# Side-chain swaps in a minibinder against structural protein P5

The target is structural protein P5 from Gammaproteobacteria.

Target sequence: MLHKAKQYTNLPRGIRNNNPLNIRENAGTDYQWEGERIKDDDPEFEEFTNPVYGIRAGARVLASYRRRGVVTLGDIIATWAPPTENDTESYINGVAQATGLQPYNTVEPNHYPALIAAMIRHENGIQPYSMELIRTGVALA

Starting minibinder sequence: MLESMTNEELVELARRPDQAEAVAAVFLERLDAASRGEGESKEAVLSYLAGALVASSREFRLISDEDGLSVRIR

In silico complex, binder last:
Amino acid sequence: MLHKAKQYTNLPRGIRNNNPLNIRENAGTDYQWEGERIKDDDPEFEEFTNPVYGIRAGARVLASYRRRGVVTLGDIIATWAPPTENDTESYINGVAQATGLQPYNTVEPNHYPALIAAMIRHENGIQPYSMELIRTGVALA
Amino acid sequence: MLESMTNEELVELARRPDQAEAVAAVFLERLDAASRGEGESKEAVLSYLAGALVASSREFRLISDEDGLSVRIR
């Protein structure tokens, strides 16, 4: 019997796709998402079989930024959500407030779980994942 | 009887892969209750649902359409 929450009809796309950081199809071409993706269905955004893999994908992007010298909170968010397509200042301020970091602070890898949680809330309007799940996804990156 | 378990107990039960569908069904019903203003918030129930599905180690998709939210588990 198919069970359905009939009163809940507005699940954000990122949560539905197990891609809570809204990784686009071409953004991760260097990261080899094969094996954890659901094929087809959403040509613009990745779909994962489990949110832990969507979180891992985001952590791998952050690690790539670090290797390229994109390390402050402000620079990370401006790279992730450029102002030509986003209200990047508002995004930076929201993430700074949520993490307790300043935009000029360097984000170390041990900050990634808190940073990712704040980004998920910004991207989707909600953050429904435990910190244990987020830390697991980060650790797998 | 699952309907009387706490959210935490349900998440633990979902570690048994053969219970994943039954646990998901309870959380979907609790999500409907939350959408009517009953019980816990929608965000909290979604958090428990996501946690249970992850704990099951099963592949899954959340399907949302005009008829509501459902879960497909493989």
């Amino acid at each position: 019997m198919l069970h359905k929450a009939k009163q809940y009809t507005n699940l954000p796309r990122g949560i539905r796709n197990n891609n809570p950081l809204n990784i686009r199809e071409n953004a991760g071409t260097d990261y080899q998402w094969e094996g954890e993706r659901i094929k087809d269905d959403d040509p613009e955004f990745e779909e994962f079989t489990n949110p832990v893999y969507g979180i891992r994908a985001g952590a791998r992007v952050l690690a790539s930024y670090r290797r390229r010298g994109v390390v402050t909170l402000g620079d990370i968010i401006a790279t992730w959500a450029p102002p030509t397509e986003n209200d990047t200042e508002s995004y930076i301020n929201g993430v700074a407030q949520a993490t307790g970091l300043q935009p000029y602070n360097t984000v170390e890898p041990n900050h990634y779980p808190a940073l990712i949680a704040a980004m998920i809330r910004h991207e989707n309007g909600i953050q429904p994942y435990s910190m244990e799940l987020i830390r697991t996804g980060v650790a797998l990156a | 009887m699952l309907e009387s378990m706490t959210n935490e107990e349900l998440v633990e039960l979902a570690r048994r892969p053969d219970q994943a569908e039954a646990v998901a069904a309870v959380f979907l019903e609790r999500l409907d209750a939350a959408s009517r203003g009953e019980g816990e918030s929608k965000e909290a129930v979604l958090s428990y649902l996501a946690g249970a599905l992850v704990a099951s180690s099963r592949e899954f998709r959340l399907i949302s359409d005009e008829d509501g939210l459902s879960v497909r588990i493989r």

All structures and binding outcomes here are computed predictions, not laboratory measurements.

## Design 1: D to L at position 32

In the binder's second helix, D32 lies against target A5, K6 and Q7 and hydrogen bonds to the backbone of K6 and Q7. How does leucine, similar in size but nonpolar, compare?

Result: The design ranks worse than the starting sequence, which remains the reference, the best design so far. The binder cannot be placed reliably, plausibly because leucine's side chain cannot form those hydrogen bonds.

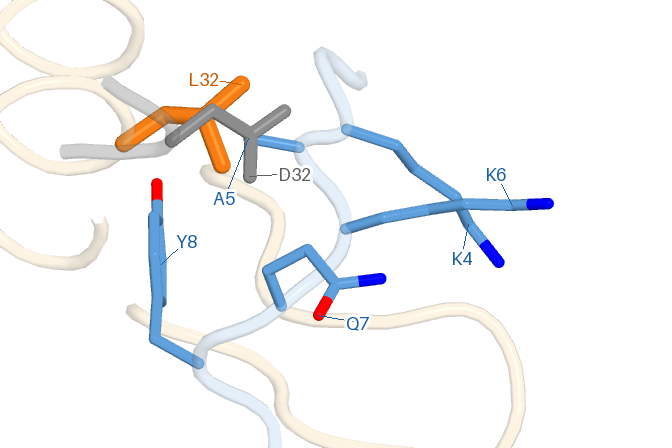
D to L at position 32 near target K4 to Y8, with the old side chain gray, the new one orange and target residues blue. Dashes in these pictures mark polar contacts in a single prediction; the text follows the consensus of the predictions, so the two can differ.

## Design 2: L to V at position 46, F to T at position 60

Binder L46, in the third helix, touches target Y8 and L11. Binder F60, in the first strand, contacts target N18, N50 and P51, while its backbone hydrogen bonds to N18 and T49. What happens when both side chains shrink?

Result: Predicted affinity decreases, and no dependable binding arrangement emerges. Lost nonpolar contact is a likely cause, though either swap could be responsible.

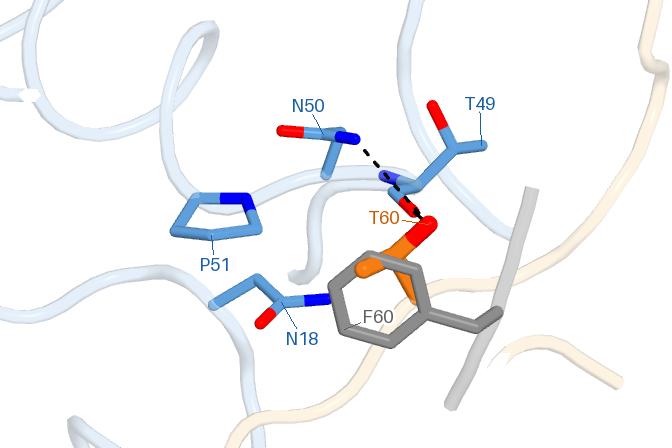
F to T at position 60, with target N18, T49, N50 and P51.

## Design 3: D to V at position 32, F to D at position 60

The binder gives up a carboxylate beside target K6 and Q7 and gains one in place of the ring beside target P51. How does this trade fare?

Result: It yields a poorer predicted binder whose placement is uncertain. Valine lacks aspartate's hydrogen bonding groups, and aspartate lacks phenylalanine's broad nonpolar face, so both swaps may contribute.

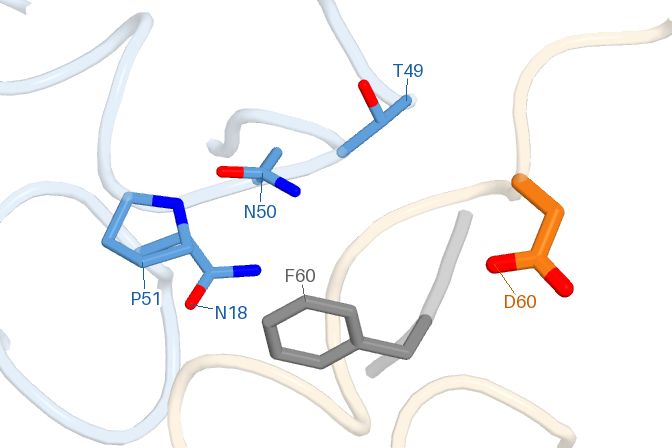
F to D at position 60, overlaid on the reference pose near target N18 and T49 to P51.

## Design 4: E to M at position 43

E43, in the binder's third helix, forms a salt bridge with target R121, touches I126 and hydrogen bonds to the backbone of Q127. What does a flexible, uncharged methionine do here?

Result: The design underperforms in silico, with no trustworthy pose. Methionine could suit target I126, but that probably cannot make up for the missing salt bridge and hydrogen bond.

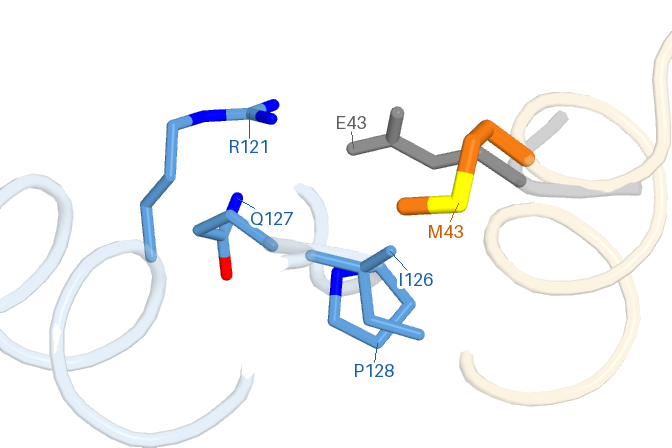
E to M at position 43, overlaid on the reference pose near target R121 and I126 to P128.

## Design 5: D to W at position 32, R to E at position 61

Binder D32 bonds to the target backbone at K6 and Q7. Binder R61, in the first strand, touches target I38 and forms salt bridges with D41 and E47. What follows from adding bulk at one site and reversing charge at the other?

Result: The design ranks worse, and its contacts cannot be read with confidence. Glutamate may repel the target's acidic pair and tryptophan may crowd its backbone, but these effects cannot be separated.

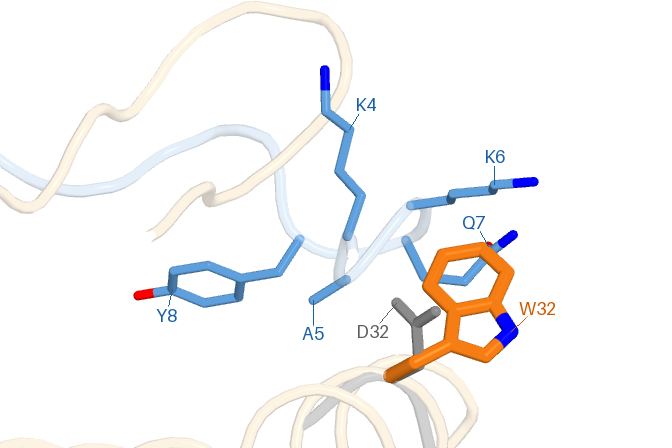
D to W at position 32, overlaid on the reference pose near target K4 to Y8.

## Design 6: K to P at position 42

K42 sits early in the binder's third helix and rests against target Y8. How does rigid proline compare with this long, charged side chain?

Result: Predicted affinity increases greatly, and this design becomes the reference. P42 still touches target Y8, while binder E43, V54 and S64 gain contacts with target Q127, V52 and R16, respectively. Proline often fits near the beginning of a helix and pairs well with aromatic rings, so it may steady the helix and help seat the wider interface.

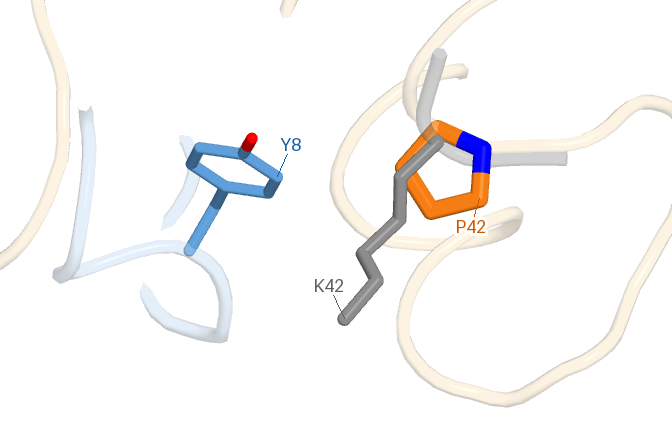
K to P at position 42, beside target Y8.

## Design 7: S to W at position 64

In the new reference, S64 of the binder's first strand hydrogen bonds to the backbone of target T9 and touches R16. What does a large aromatic ring change?

Result: The design is a far poorer predicted binder. W64 reaches target Y8, L11 and R16 and hydrogen bonds to N18, but the pose shifts. Among other gains, binder R15 forms a salt bridge with target E132, while binder L31, D32 and P42 lose their packing against target A5, Q7 and Y8. Making room for tryptophan seems to loosen the fit elsewhere.

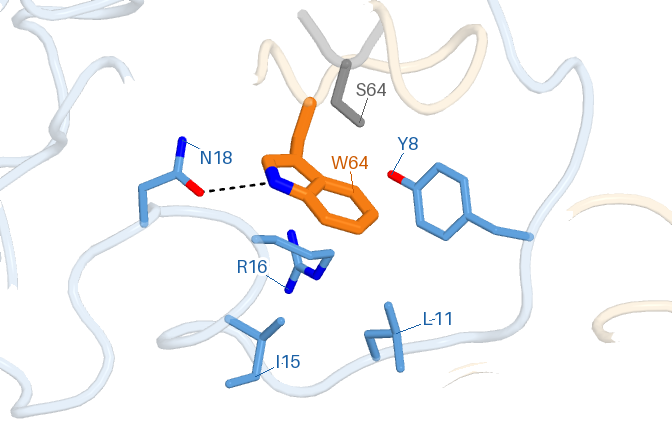
S to W at position 64 near target Y8, L11, R16 and N18, with the old binder overlaid on the new pose.

## Design 8: L to F at position 69

L69, in the binder's second strand, pairs its backbone with those of target A5 and Y8 and also nestles against Y8. How does phenylalanine fare next to that tyrosine?

Result: It ranks far worse, leaving the binding arrangement unresolved. The wider, stiffer ring may not fit without disturbing the backbone pairing.

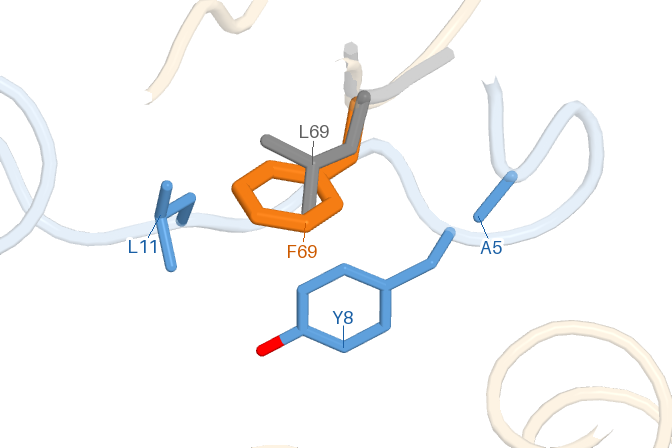
L to F at position 69, with target A5, Y8 and L11.

## Design 9: E to V at position 43, F to I at position 60

Binder E43 engages target R121, I126 and Q127, and binder F60 lies against target N18, N50 and P51. What if both become branched and aliphatic?

Result: Predicted affinity decreases sharply, with no reliable placement. Losing the salt bridge probably matters, as suggested by methionine at position 43, but isoleucine's share is unknown.

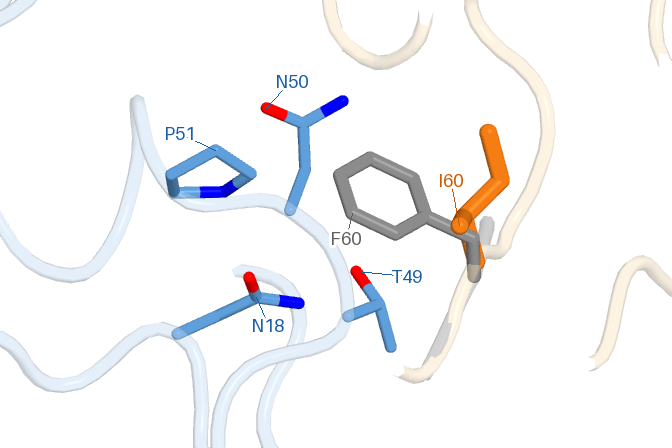
F to I at position 60, with target N18, T49, N50 and P51.

## Design 10: S to E at position 64

Binder S64 bonds to the backbone of target T9 and lies beside the positively charged R16. How does a longer, negative side chain do?

Result: The design underperforms the reference in silico. E64 touches target T9, N10 and L11 and bonds to the backbone of N10 and L11, without a salt bridge to R16. Binder V54 loses contact with target V52, and binder L69 loses its backbone bond to target Y8. As with tryptophan, losses elsewhere appear to outweigh local gains.

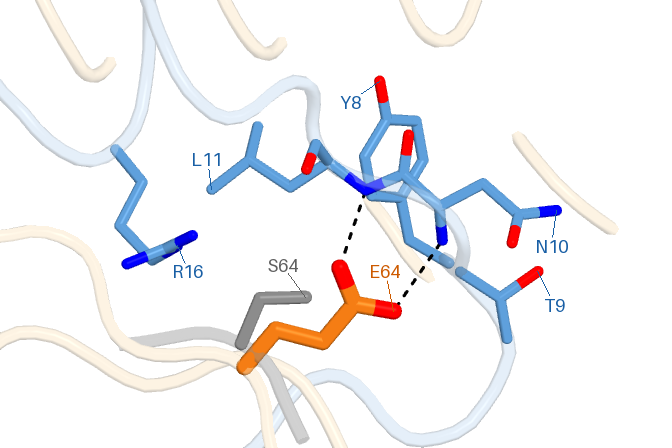
S to E at position 64, with target Y8 to L11 and R16.

## Design 11: G to Y at position 68

G68, in the loop before the binder's second strand, only grazes target A5, K6, Y8 and T9. What comes of placing a tyrosine there?

Result: The design ranks far worse, and its pose is uncertain. This loop may need glycine's flexibility or pass too close to the target to admit a side chain.

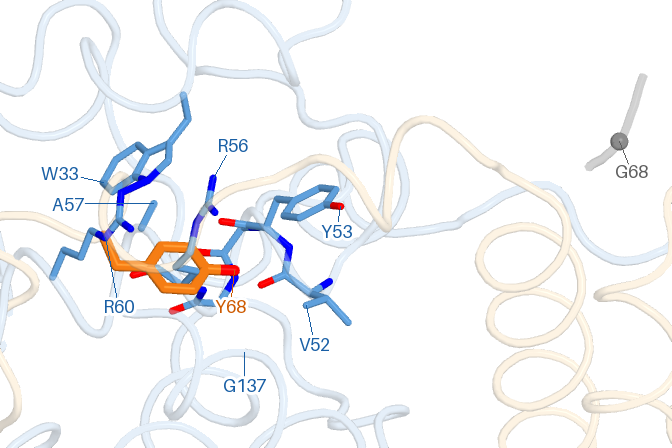
G to Y at position 68, overlaid on the reference pose, with target residues including W33 and V52 to A57.

## Design 12: L to W at position 28

L28, in the binder's second helix, contacts target H3 and A5. How does tryptophan's larger surface affect the ranking?

Result: This is a much poorer predicted binder, without a dependable pose. The space beside the target's N-terminal stretch probably accommodates leucine more easily than a bulky indole.

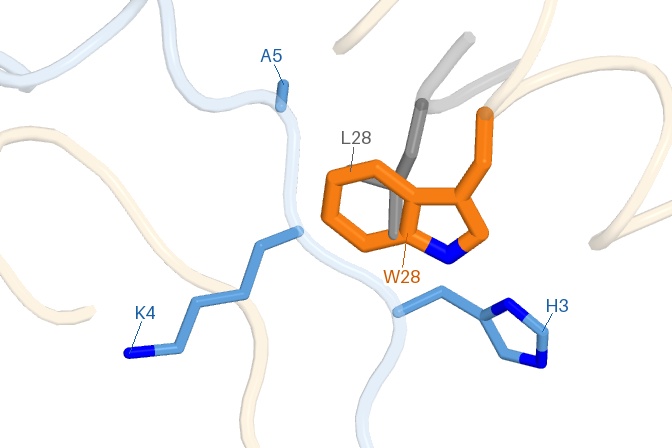
L to W at position 28, overlaid on the reference pose near target H3, K4 and A5.

## Design 13: R to L at position 36, F to L at position 60

Binder R36, in the second helix, touches target Q7, while binder F60 meets target N18, N50 and P51. What does leucine at both positions do?

Result: Predicted affinity decreases steeply, and the model cannot settle on a placement. Every design replacing F60 has ranked worse, hinting that the ring matters, but each also carries another swap.

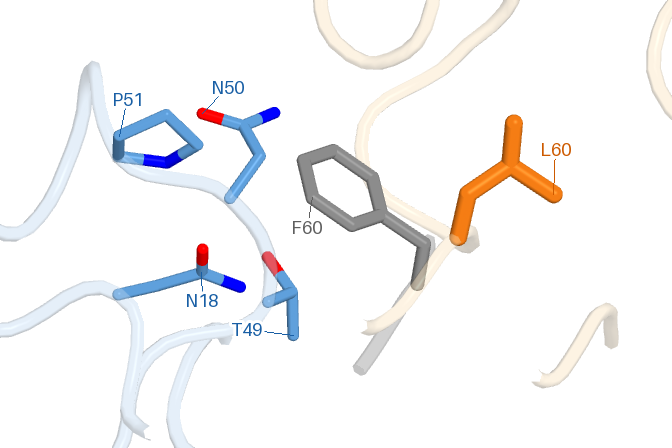
F to L at position 60, overlaid on the reference pose near target N18 and T49 to P51.

## Design 14: S to L at position 47

S47, in the binder's third helix, sits against target P128 and hydrogen bonds to its backbone. How does a nonpolar leucine fare beside that proline?

Result: It underperforms by a wide margin in silico, with no clear binding arrangement. Leucine removes the hydroxyl and adds bulk, either of which could disrupt a close approach.

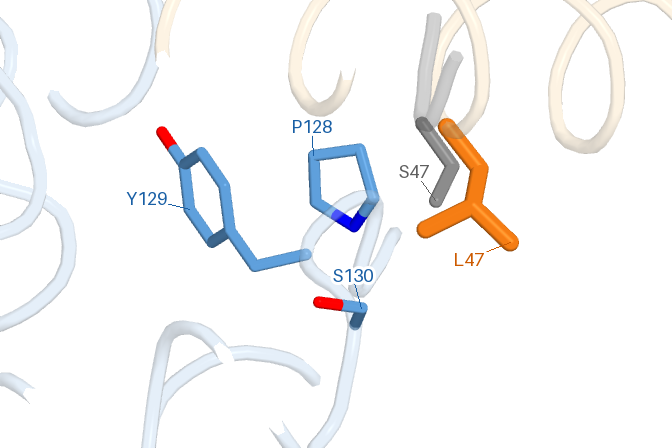
S to L at position 47, with target P128, Y129 and S130.

## Design 15: E to H at position 43

Binder E43 pairs with target R121 and bonds to the backbone of Q127. What happens with histidine, which can hydrogen bond but is mostly neutral?

Result: The design ranks far worse and cannot be positioned reliably. Polarity alone seems insufficient, which points to glutamate's charge or shape.

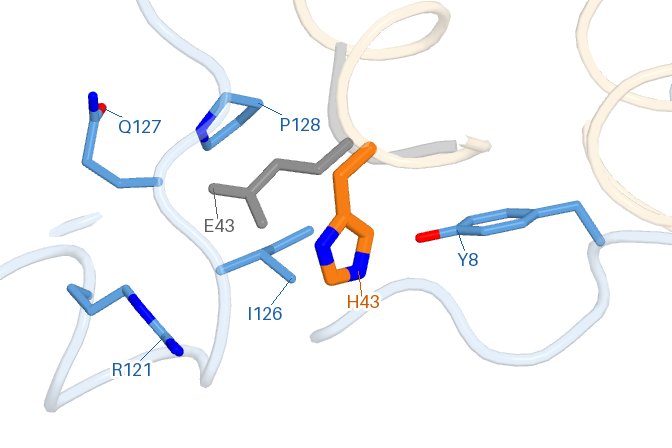
E to H at position 43, with target Y8, R121 and I126 to P128.

## Design 16: E to K at position 43

Besides its salt bridge to target R121, binder E43 lies along target I126 and Q127. How does lysine, also long and flexible but positive, compare?

Result: It makes a far poorer predicted binder with an unresolved pose. Lysine may repel target R121, and the simplest explanation covering every swap here is the missing carboxylate.

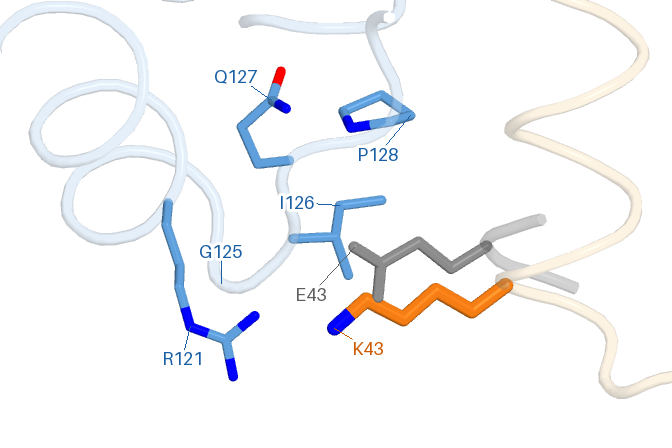
E to K at position 43, with target R121 and G125 to P128.

## Design 17: E to D at position 29

E29, in the binder's second helix, has no consistent contact with the target. What does shortening it while keeping its charge do?

Result: The design outperforms the reference in silico and replaces it, carrying P42 and D29 forward. D29 just brushes target H3, and binder E59 comes near the like-charged target E36. These contacts do not explain the gain.

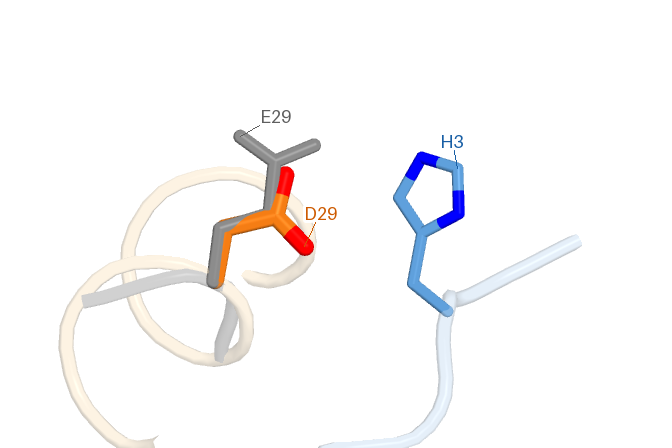
E to D at position 29, beside target H3.

## Design 18: D to T at position 29, I to E at position 63

Binder D29 only skims target H3, and I63, in the binder's first strand, has no regular target partner. What comes of changing both peripheral positions?

Result: Predicted affinity increases, and both swaps join P42 in the reference. T29 makes no lasting contact, while E63 lightly touches target R16. Binder S70 gains contact with target K4, binder E59 is no longer near target E36, and binder F60 loses its packing against target N18. A better charge match may help, but neither swap can be credited alone.

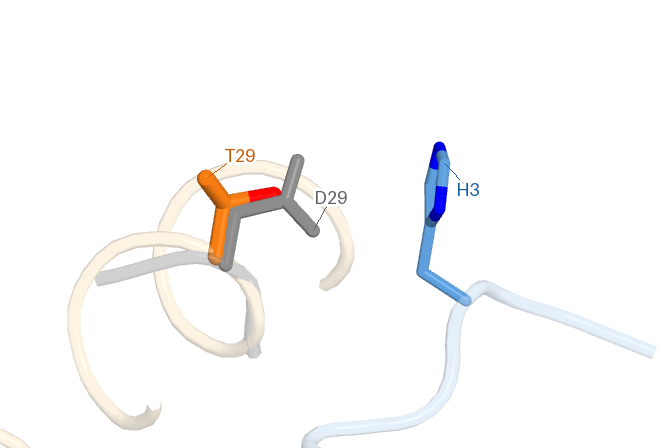
D to T at position 29, beside target H3.

## Design 19: G to S at position 68

Binder G68 makes only glancing contact with target A5, K6, Y8 and T9. How does serine, much smaller than tyrosine, fare in this loop?

Result: The design ranks far worse, with no credible placement. Since small and large replacements both do poorly, the loop probably depends on glycine's backbone freedom or its lack of a side chain.

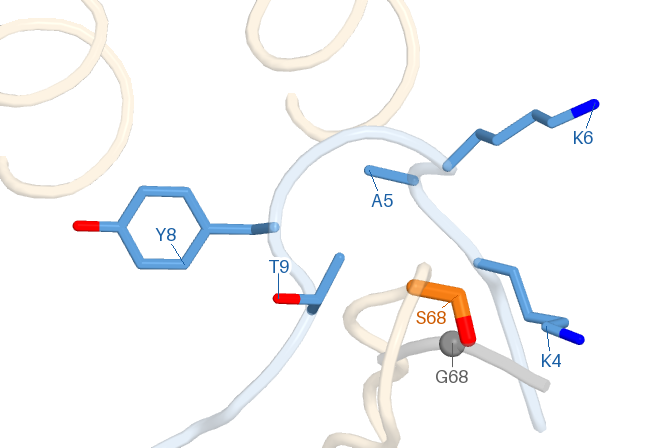
G to S at position 68, with target K4, A5, K6, Y8 and T9.

## What this target wants from a binder

Design 18 ranks highest and is a far better predicted binder than the start. It differs by K to P at position 42, E to T at position 29 and I to E at position 63.

Final sequence: MLESMTNEELVELARRPDQAEAVAAVFLTRLDAASRGEGESPEAVLSYLAGALVASSREFRLESDEDGLSVRIR

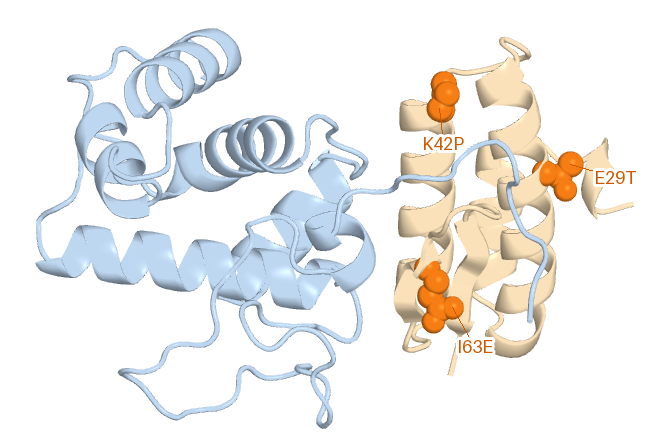
The final complex, with the target pale blue, the binder pale orange and side chains that differ from the start as orange spheres.

Along the target's N-terminal stretch, from H3 to L11, the predictions favor a close fit with hydrogen bonds to the backbone. On the binder, that means aspartate at 32, a small serine at 64, glycine at 68, proline at 42, and leucine over aromatic residues at 28 and 69. Binder L31, L46 and L62 add nonpolar contact, and binder D65 pairs with target K4.

Around target R121 to S130, the predictions favor glutamate at binder position 43 for the salt bridge and serine at 47 for a backbone hydrogen bond. Elsewhere, the best design keeps binder V54 and F60 against target P51, and binder R61 paired with target D41 and E47. Support for these is weaker, since V54 is never varied and F60 and R61 change only alongside other swaps.

At the binder's edge, T29 and E63 are favored as a pair. The predictions disfavor removing charge partners or adding bulk where the chains already sit close, even when the larger side chain makes new contacts of its own.